A phenylalanine on a helix marks this site on antibiotic biosynthesis monooxygenase from Alphaproteobacteria. Acidic and polar residues share the helix, and a largely hydrophobic strand lies nearby. The binder is a nanobody. All structures and outcomes here are model predictions, so experiments might show different effects on binding.

Target sequence: MISLSAIVPAKPGSEAAMKAALMDMAAYVRDNEPGTVDYYISQGIERPQIFTTYERFTDQAALEAHNGSDAIAKFFEIAQPLLDGEILVFIGSEVSTRADRG

Starting nanobody: EVQLVESGGGLVQPGGSLRLSCTTSTSVSSIFMAGWYRQAPGKQRELVASIFKSGKINYADSMKGRFTISRDNARNTVFLEMNNLTTEDTAVYYCNALHFRGDEYLRSYWGQGTQVTVSS

Predicted structure:
Amino acid sequence: MISLSAIVPAKPGSEAAMKAALMDMAAYVRDNEPGTVDYYISQGIERPQIFTTYERFTDQAALEAHNGSDAIAKFFEIAQPLLDGEILVFIGSEVSTRADRG
Amino acid sequence: EVQLVESGGGLVQPGGSLRLSCTTSTSVSSIFMAGWYRQAPGKQRELVASIFKSGKINYADSMKGRFTISRDNARNTVFLEMNNLTTEDTAVYYCNALHFRGDEYLRSYWGQGTQVTVSS
Repeated sequence: MISLSAIVPAKPGSEAAMKAALMDMAAYVRDNEPGTVDYYISQGIERPQIFTTYERFTDQAALEAHNGSDAIAKFFEIAQPLLDGEILVFIGSEVSTRADRG
Repeated sequence: EVQLVESGGGLVQPGGSLRLSCTTSTSVSSIFMAGWYRQAPGKQRELVASIFKSGKINYADSMKGRFTISRDNARNTVFLEMNNLTTEDTAVYYCNALHFRGDEYLRSYWGQGTQVTVSS
């Protein structure tokens, strides 16, 4: 299982537009990407301009299918002018799950 | 830093064609997403076309069939071939690259733009 964590900073005043763009992405993933097993988005409580994502993919091919999707292109079309700086993207190998009895 | 330099803009008659070029200071094959945006006076900047590192290409619906994005890895160049131009295509065209700075920061880079004017 491959994970992707992202921090997406919106310009002040663009929070609603960024949230809408991220929610549209999540809806597409839910409906169209069986290899993306989870797709979570949160908005900062103290800093509502900061959004985070946590994304879970079955394998590398699922990650690449997500990154090459029409929805990703549409997201960046909308989101690029809304960004306040850089997006942090961290890809990892999942070391624990909810089923982990640890 | 990634630097992007556009060229190929100019004045063209309706029905004409132009080829825009964007030379990048980094390997074009390593860019996560490269693309062309345009902005007409009084309008918001809009996507024209994009090409991903994987080679997947996307076009805005209104550009399908008339515009072609491509890249040349040897020349570190992204192209936009524009055909059957109309006055509605008059805008400043911007090259864009979404590229990793280091291993984990994804940053958007923009060129200064090239003017395309479609007029009789």

Numbering is sequential along each chain and follows no antibody scheme. Residues named from 64 to 90 belong to the target, including that phenylalanine, F76, and all others belong to the binder. Initially, CDR1 and CDR2 face the helical region, while CDR3 reaches F76 and Q80 and runs along the strand from I87 to V89. Each variant is built on and compared with the current lead, beginning with the starting nanobody.

## Variant 1: E104W

E104W, in CDR3, comes out behind in the prediction. Tryptophan keeps the backbone hydrogen bond to target V89 but touches F90 instead of L88. The bulky ring may fit poorly beside L88.

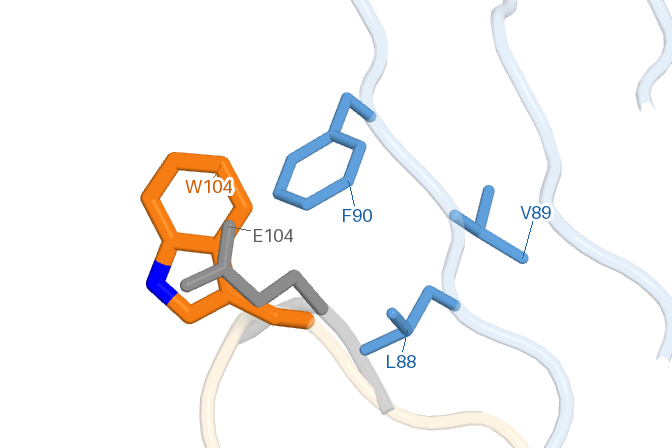
E104W is shown near target L88, V89 and F90, with the old side chain gray, the new one orange and target residues blue. These views use one predicted model apiece and draw its polar contacts as dashes; a bond that most other predictions lack is treated as absent in the text.

## Variant 2: K56H+F100S+E104L

Predicted affinity falls with K56H+F100S+E104L. In the current lead, K56 of CDR2 forms a salt bridge with target D70, while F100 and E104 meet the strand. The variant cannot be placed reliably on the target, so contacts cannot explain the loss.

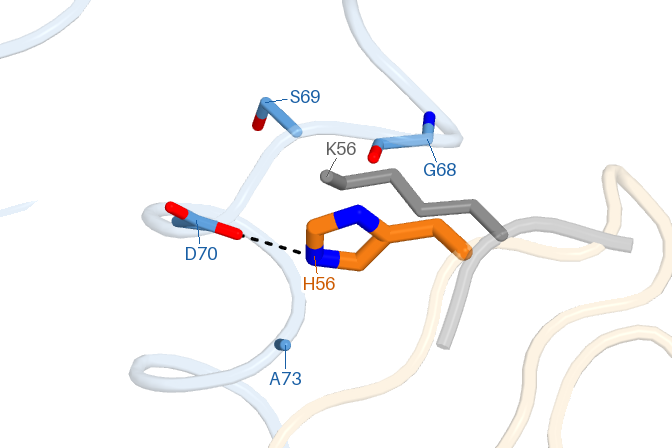
K56H is shown with target G68, S69, D70 and A73.

## Variant 3: F52E

F52E, in CDR2, ranks higher and becomes the current lead. Phenylalanine lies against target I72 and A73, whereas glutamate only grazes A73. Elsewhere, binder M33 reaches A73 and W110 reaches Q80 and P81. Since glutamate contributes so little contact, removing the ring may simply let the binder settle differently.

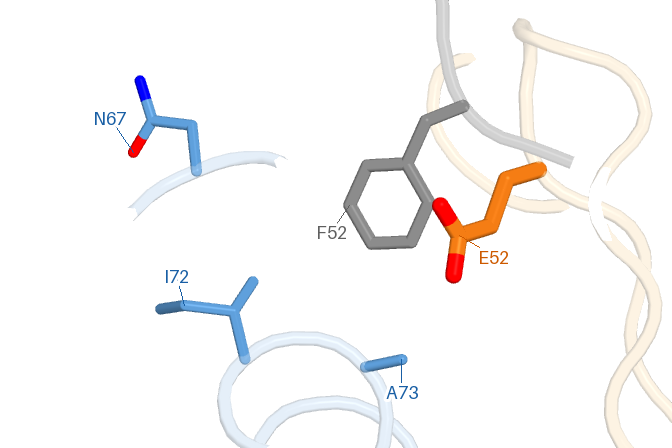
F52E is shown with target N67, I72 and A73.

## Variant 4: F32N+N96T

Computed binding goes down sharply with F32N+N96T. In CDR3, threonine preserves the hydrogen bond from position 96 to target Q80. In CDR1, asparagine loses the contact that F32 makes with F76. The missing aromatic contact is the likelier cause, though this pair cannot establish it.

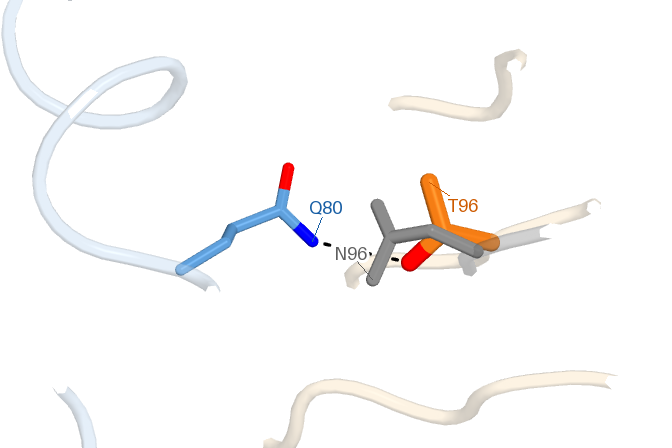
N96T is shown with target Q80.

## Variant 5: E52L+N58Y+E104I

E52L+N58Y+E104I comes out ahead in the prediction, and all three replacements carry forward. L52 rests against target G68. In CDR2, N58 only brushes A73 and E77, but tyrosine spans A73 and K74 and hydrogen-bonds to E77. I104 keeps the backbone bond to V89 and meets L88, where the glutamate in the current lead touches F90.

Binder F32 also gains N67 and I72, while W110 loses its contacts. Closer fit at both helix and strand plausibly helps, but no replacement can be credited alone.

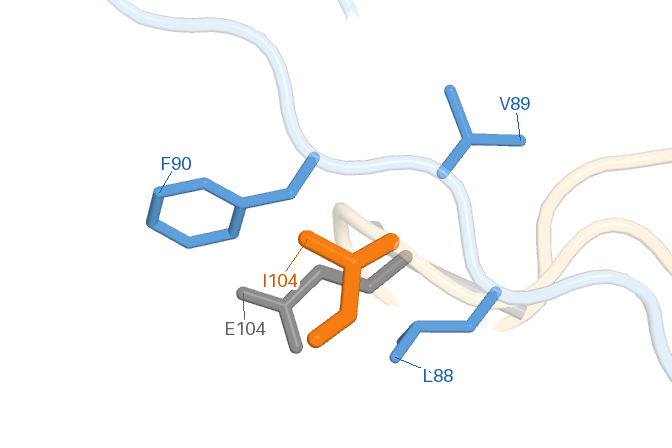
E104I is shown with target L88, V89 and F90.

## Variant 6: Y105D+L106F

The CDR3 pair Y105D+L106F ranks far lower. Aspartate still touches target E86 and L88, but puts a negative charge beside E86, which probably repels it. F106 retains F76 and the backbone bond to I87 and adds V89. The binder also loses the L52 contact with G68 and the Y58 bond to E77, suggesting a shift along the helix.

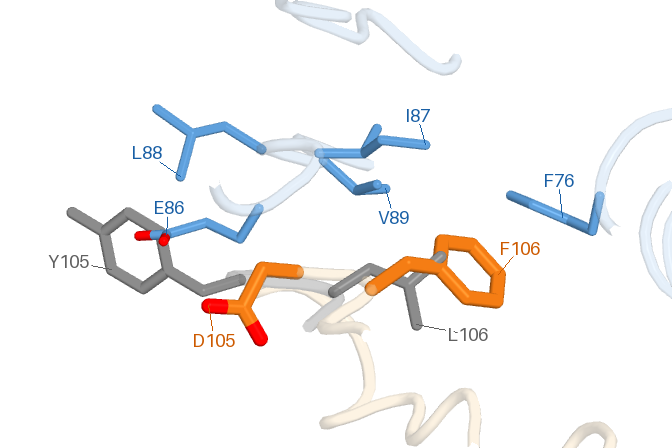
L106F and Y105D are shown with target F76, E86, I87, L88 and V89.

## Variant 7: M33H+F100L+Y105N

With M33H+F100L+Y105N, predicted affinity falls steeply. In the current lead, M33 of CDR1 covers target A73 and F76, F100 meets V89, and Y105 lies across E86 and L88. The model finds no dependable arrangement for the variant, leaving the cause unresolved.

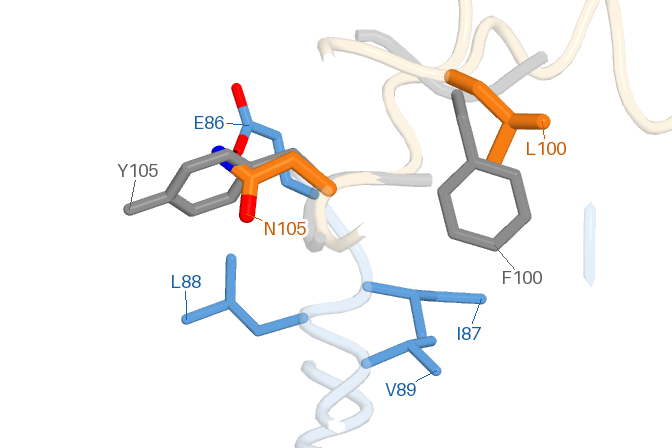
Y105N and F100L are shown with target E86, I87, L88 and V89.

## Variant 8: F100L

F100L alone comes out behind in the prediction. Phenylalanine reaches target V89, but leucine makes no lasting contact, and binder L98 loses Q80. Being hydrophobic seems insufficient at this CDR3 position, where the ring's reach may matter.

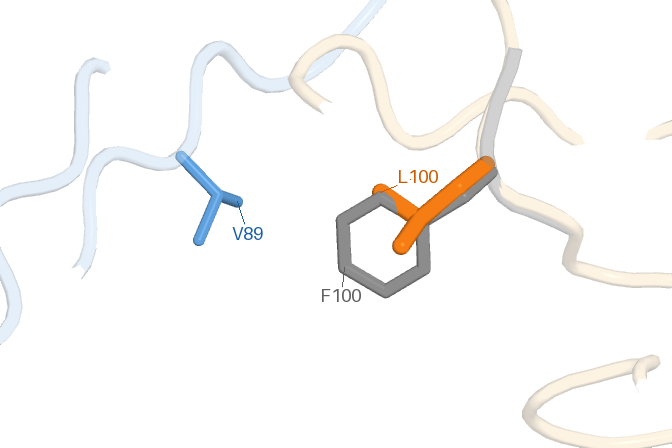
F100L is shown with target V89.

## Variant 9: S54R+F100L+Y105F

Computed binding goes down a long way with S54R+F100L+Y105F. In CDR2, arginine trades the faint contact of S54 with target G68 for no stable partner. L100 again misses V89, while F105 keeps E86 and L88. Binder Y58 loses K74 and its bond to E77. The drop exceeds that of F100L alone, so the other replacements probably add to it.

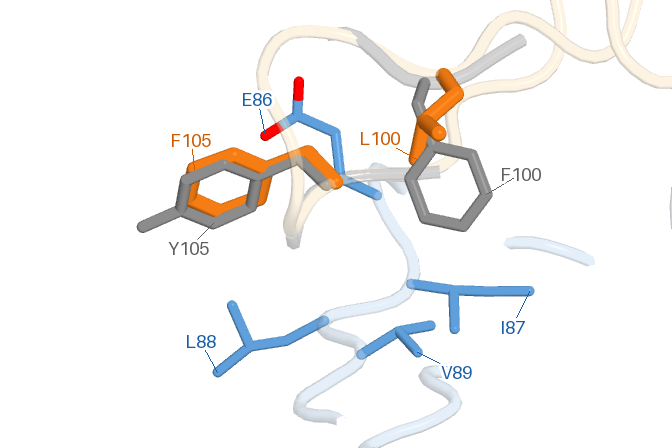
Y105F and F100L are shown with target E86, I87, L88 and V89.

## Variant 10: L52V

L52V ranks lower than the current lead. Both side chains touch target G68, and binder M33 gains I72, so the contacts offer no clear explanation. The shorter valine may fill the space less well.

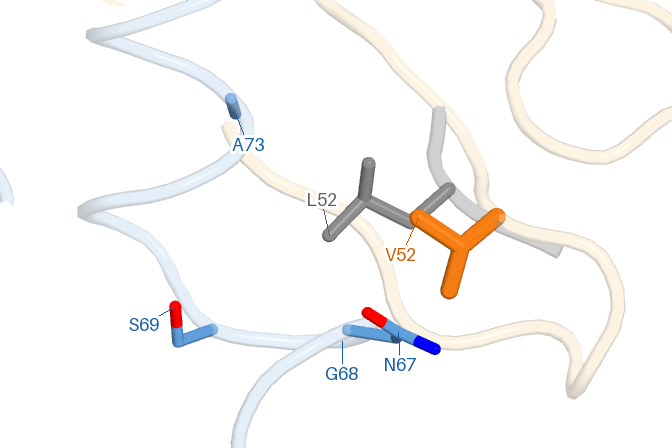
L52V is shown with target N67, G68, S69 and A73.

## Variant 11: F32T+L98I+R101Y

F32T+L98I+R101Y comes out far behind in the prediction. Threonine loses the hold of F32 on target N67, I72 and F76. In CDR3, I98 keeps F76 but not Q80, and uncharged Y101 gives up the salt bridge to E86. Y58 also loses K74 and its E77 bond. Any of these losses could contribute.

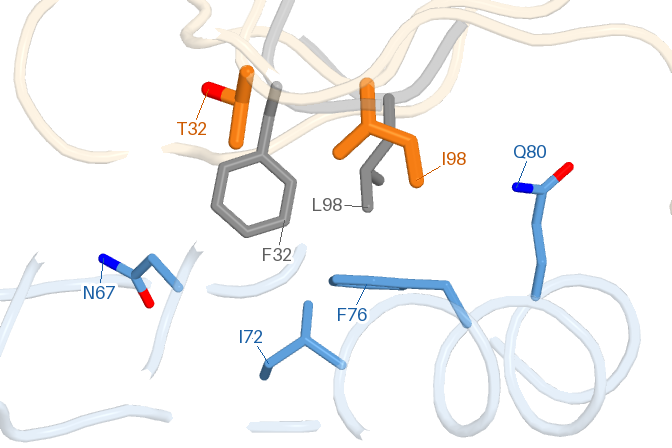
L98I and F32T are shown with target N67, I72, F76 and Q80.

## Variant 12: N96I+R101K+L106I

Predicted affinity falls markedly for N96I+R101K+L106I, all in CDR3. Lysine preserves the salt bridge to target E86. I96 touches Q80, but its side chain cannot hydrogen-bond as asparagine does. I106 keeps the backbone bond to I87 while exchanging F76 for V89. Weaker engagement of Q80 and F76 is a plausible cause.

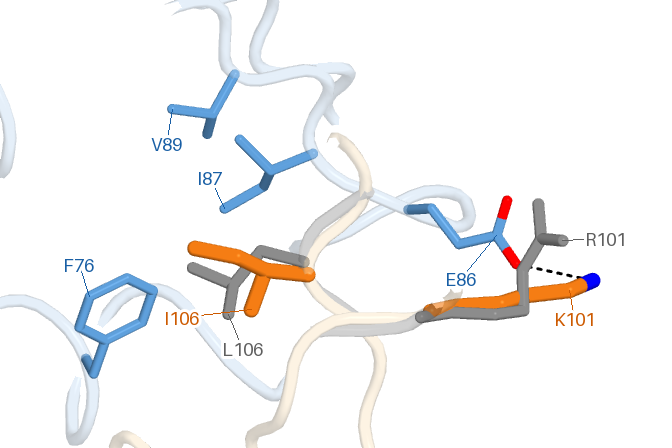
L106I and R101K are shown with target F76, E86, I87 and V89.

## Variant 13: S54N+G102D

Computed binding goes up with S54N+G102D, which becomes the current lead. Where serine only skims target G68, the longer asparagine hydrogen-bonds to its backbone, an accessible partner because glycine has no side chain. Binder K56 gains S69, and L98 loses Q80. Position 102 in CDR3 has no consistent target contact before or after. The new bond may explain the gain, although an indirect effect of D102 remains possible.

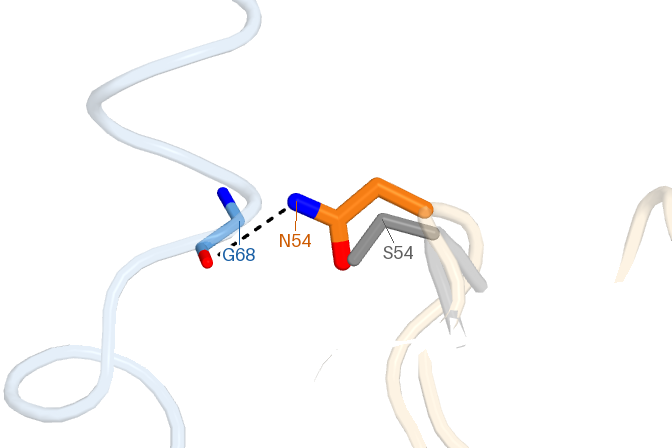
S54N is shown with target G68.

## Variant 14: F32L+L106Y

F32L+L106Y ranks much lower. Leucine fails to keep the contacts of F32 with target N67, I72 and F76. Y106 retains F76 and I87, including the backbone bond, and adds V89. CDR2 loses its contacts with G68 and S69, while framework Y37 gains E77 and P81, suggesting that the binder tilts away from that end of the site.

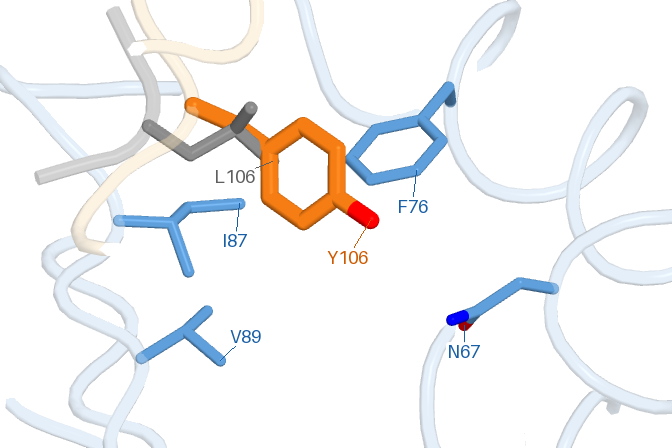
L106Y is shown with target N67, F76, I87 and V89.

## Variant 15: F32N

For F32N alone, predicted affinity falls sharply. Asparagine holds none of target N67, I72 or F76. Again CDR2 lets go of G68 and S69 as Y37 meets E77 and P81. This replacement is enough for a large loss, and the ring at position 32 appears to help seat the neighboring loop as well.

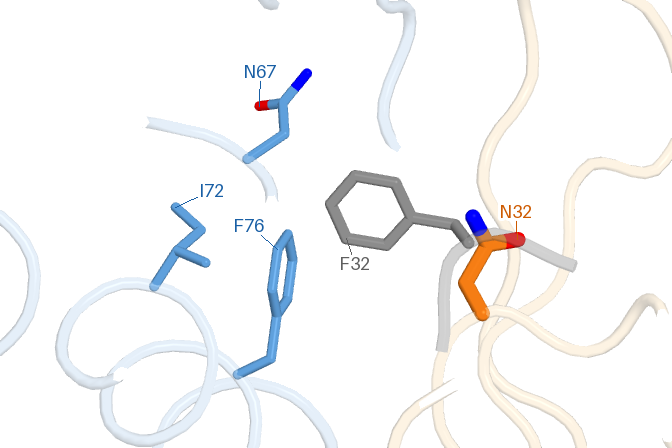
F32N is shown with target N67, I72 and F76.

## Variant 16: L52M+I104N

L52M+I104N comes out well behind in the prediction. Methionine keeps target G68 and adds A73. N104 retains F90 and the backbone bond to V89, and adds a hydrogen bond to that backbone, but loses L88. Binder K56 also loses its packing against S69 and D70. The added polar contact may be poor compensation for hydrophobic cover of L88, though the replacements are not separated.

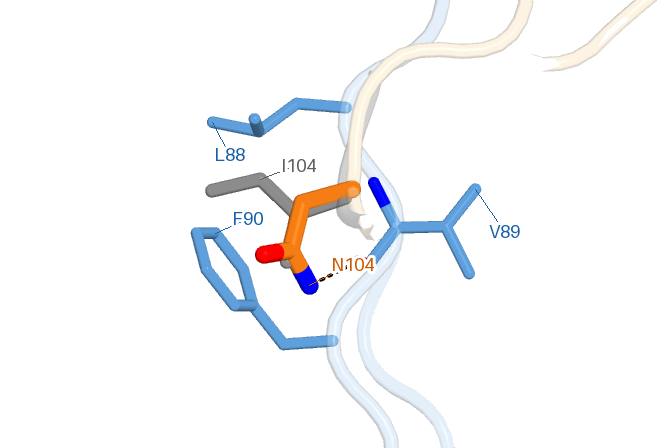
I104N is shown with target L88, V89 and F90.

## Variant 17: N54R+Y105Q

With N54R+Y105Q, computed binding goes down substantially. Arginine forms a salt bridge with target E64 but gives up the bond to G68, and K56 loses S69. Q105 still touches E86 and L88, without an aromatic face. An exposed salt bridge may not repay these losses.

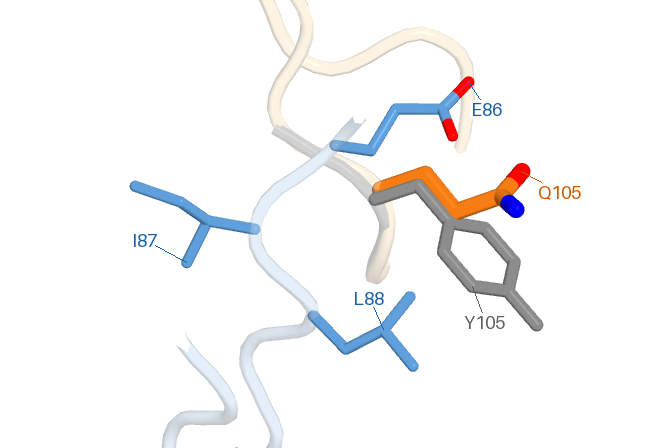
Y105Q is shown with target E86, I87 and L88.

## The resulting design and its interface

Variant 13 is the best design overall, with a confidently modelled interface and predicted affinity far above the start. It carries F52L+S54N+N58Y+G102D+E104I.

Final nanobody: EVQLVESGGGLVQPGGSLRLSCTTSTSVSSIFMAGWYRQAPGKQRELVASILKNGKIYYADSMKGRFTISRDNARNTVFLEMNNLTTEDTAVYYCNALHFRDDIYLRSYWGQGTQVTVSS

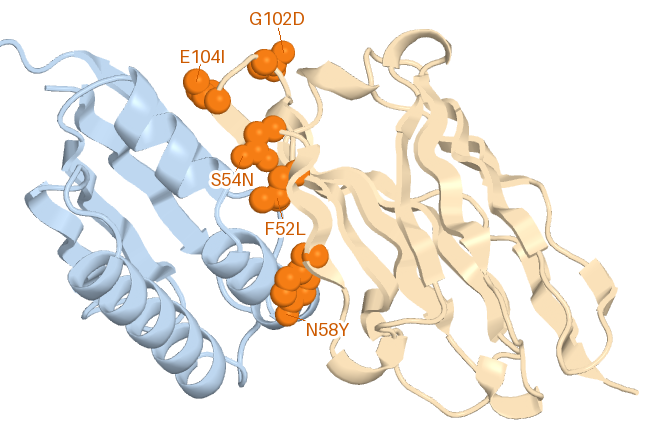
The whole complex is shown with the target pale blue, the binder pale orange and side chains that differ from the start as orange spheres.

On the helix, the predictions favor hydrophobic cover of target F76 by binder F32, M33, L98 and L106. The aromatic ring at 32 has the strongest support. In CDR2 they favor leucine over valine at 52, asparagine at 54 for the G68 backbone, and tyrosine at 58 for A73, K74 and E77.

Along the strand, the favored design has backbone bonds from 104 to V89 and from 106 to I87, with F100 against V89 and I104 and Y105 over L88. It keeps positive charges at 56 for D70 and at 101 and 107 for E86, and hydrogen bonds from N96 and S108 to Q80, though none of these is tested alone.

The predictions argue against F32N, F100L and tryptophan at 104. On evidence from combined replacements only, they also discourage a negative charge at 105, arginine at 54 and aromatic rings at 106.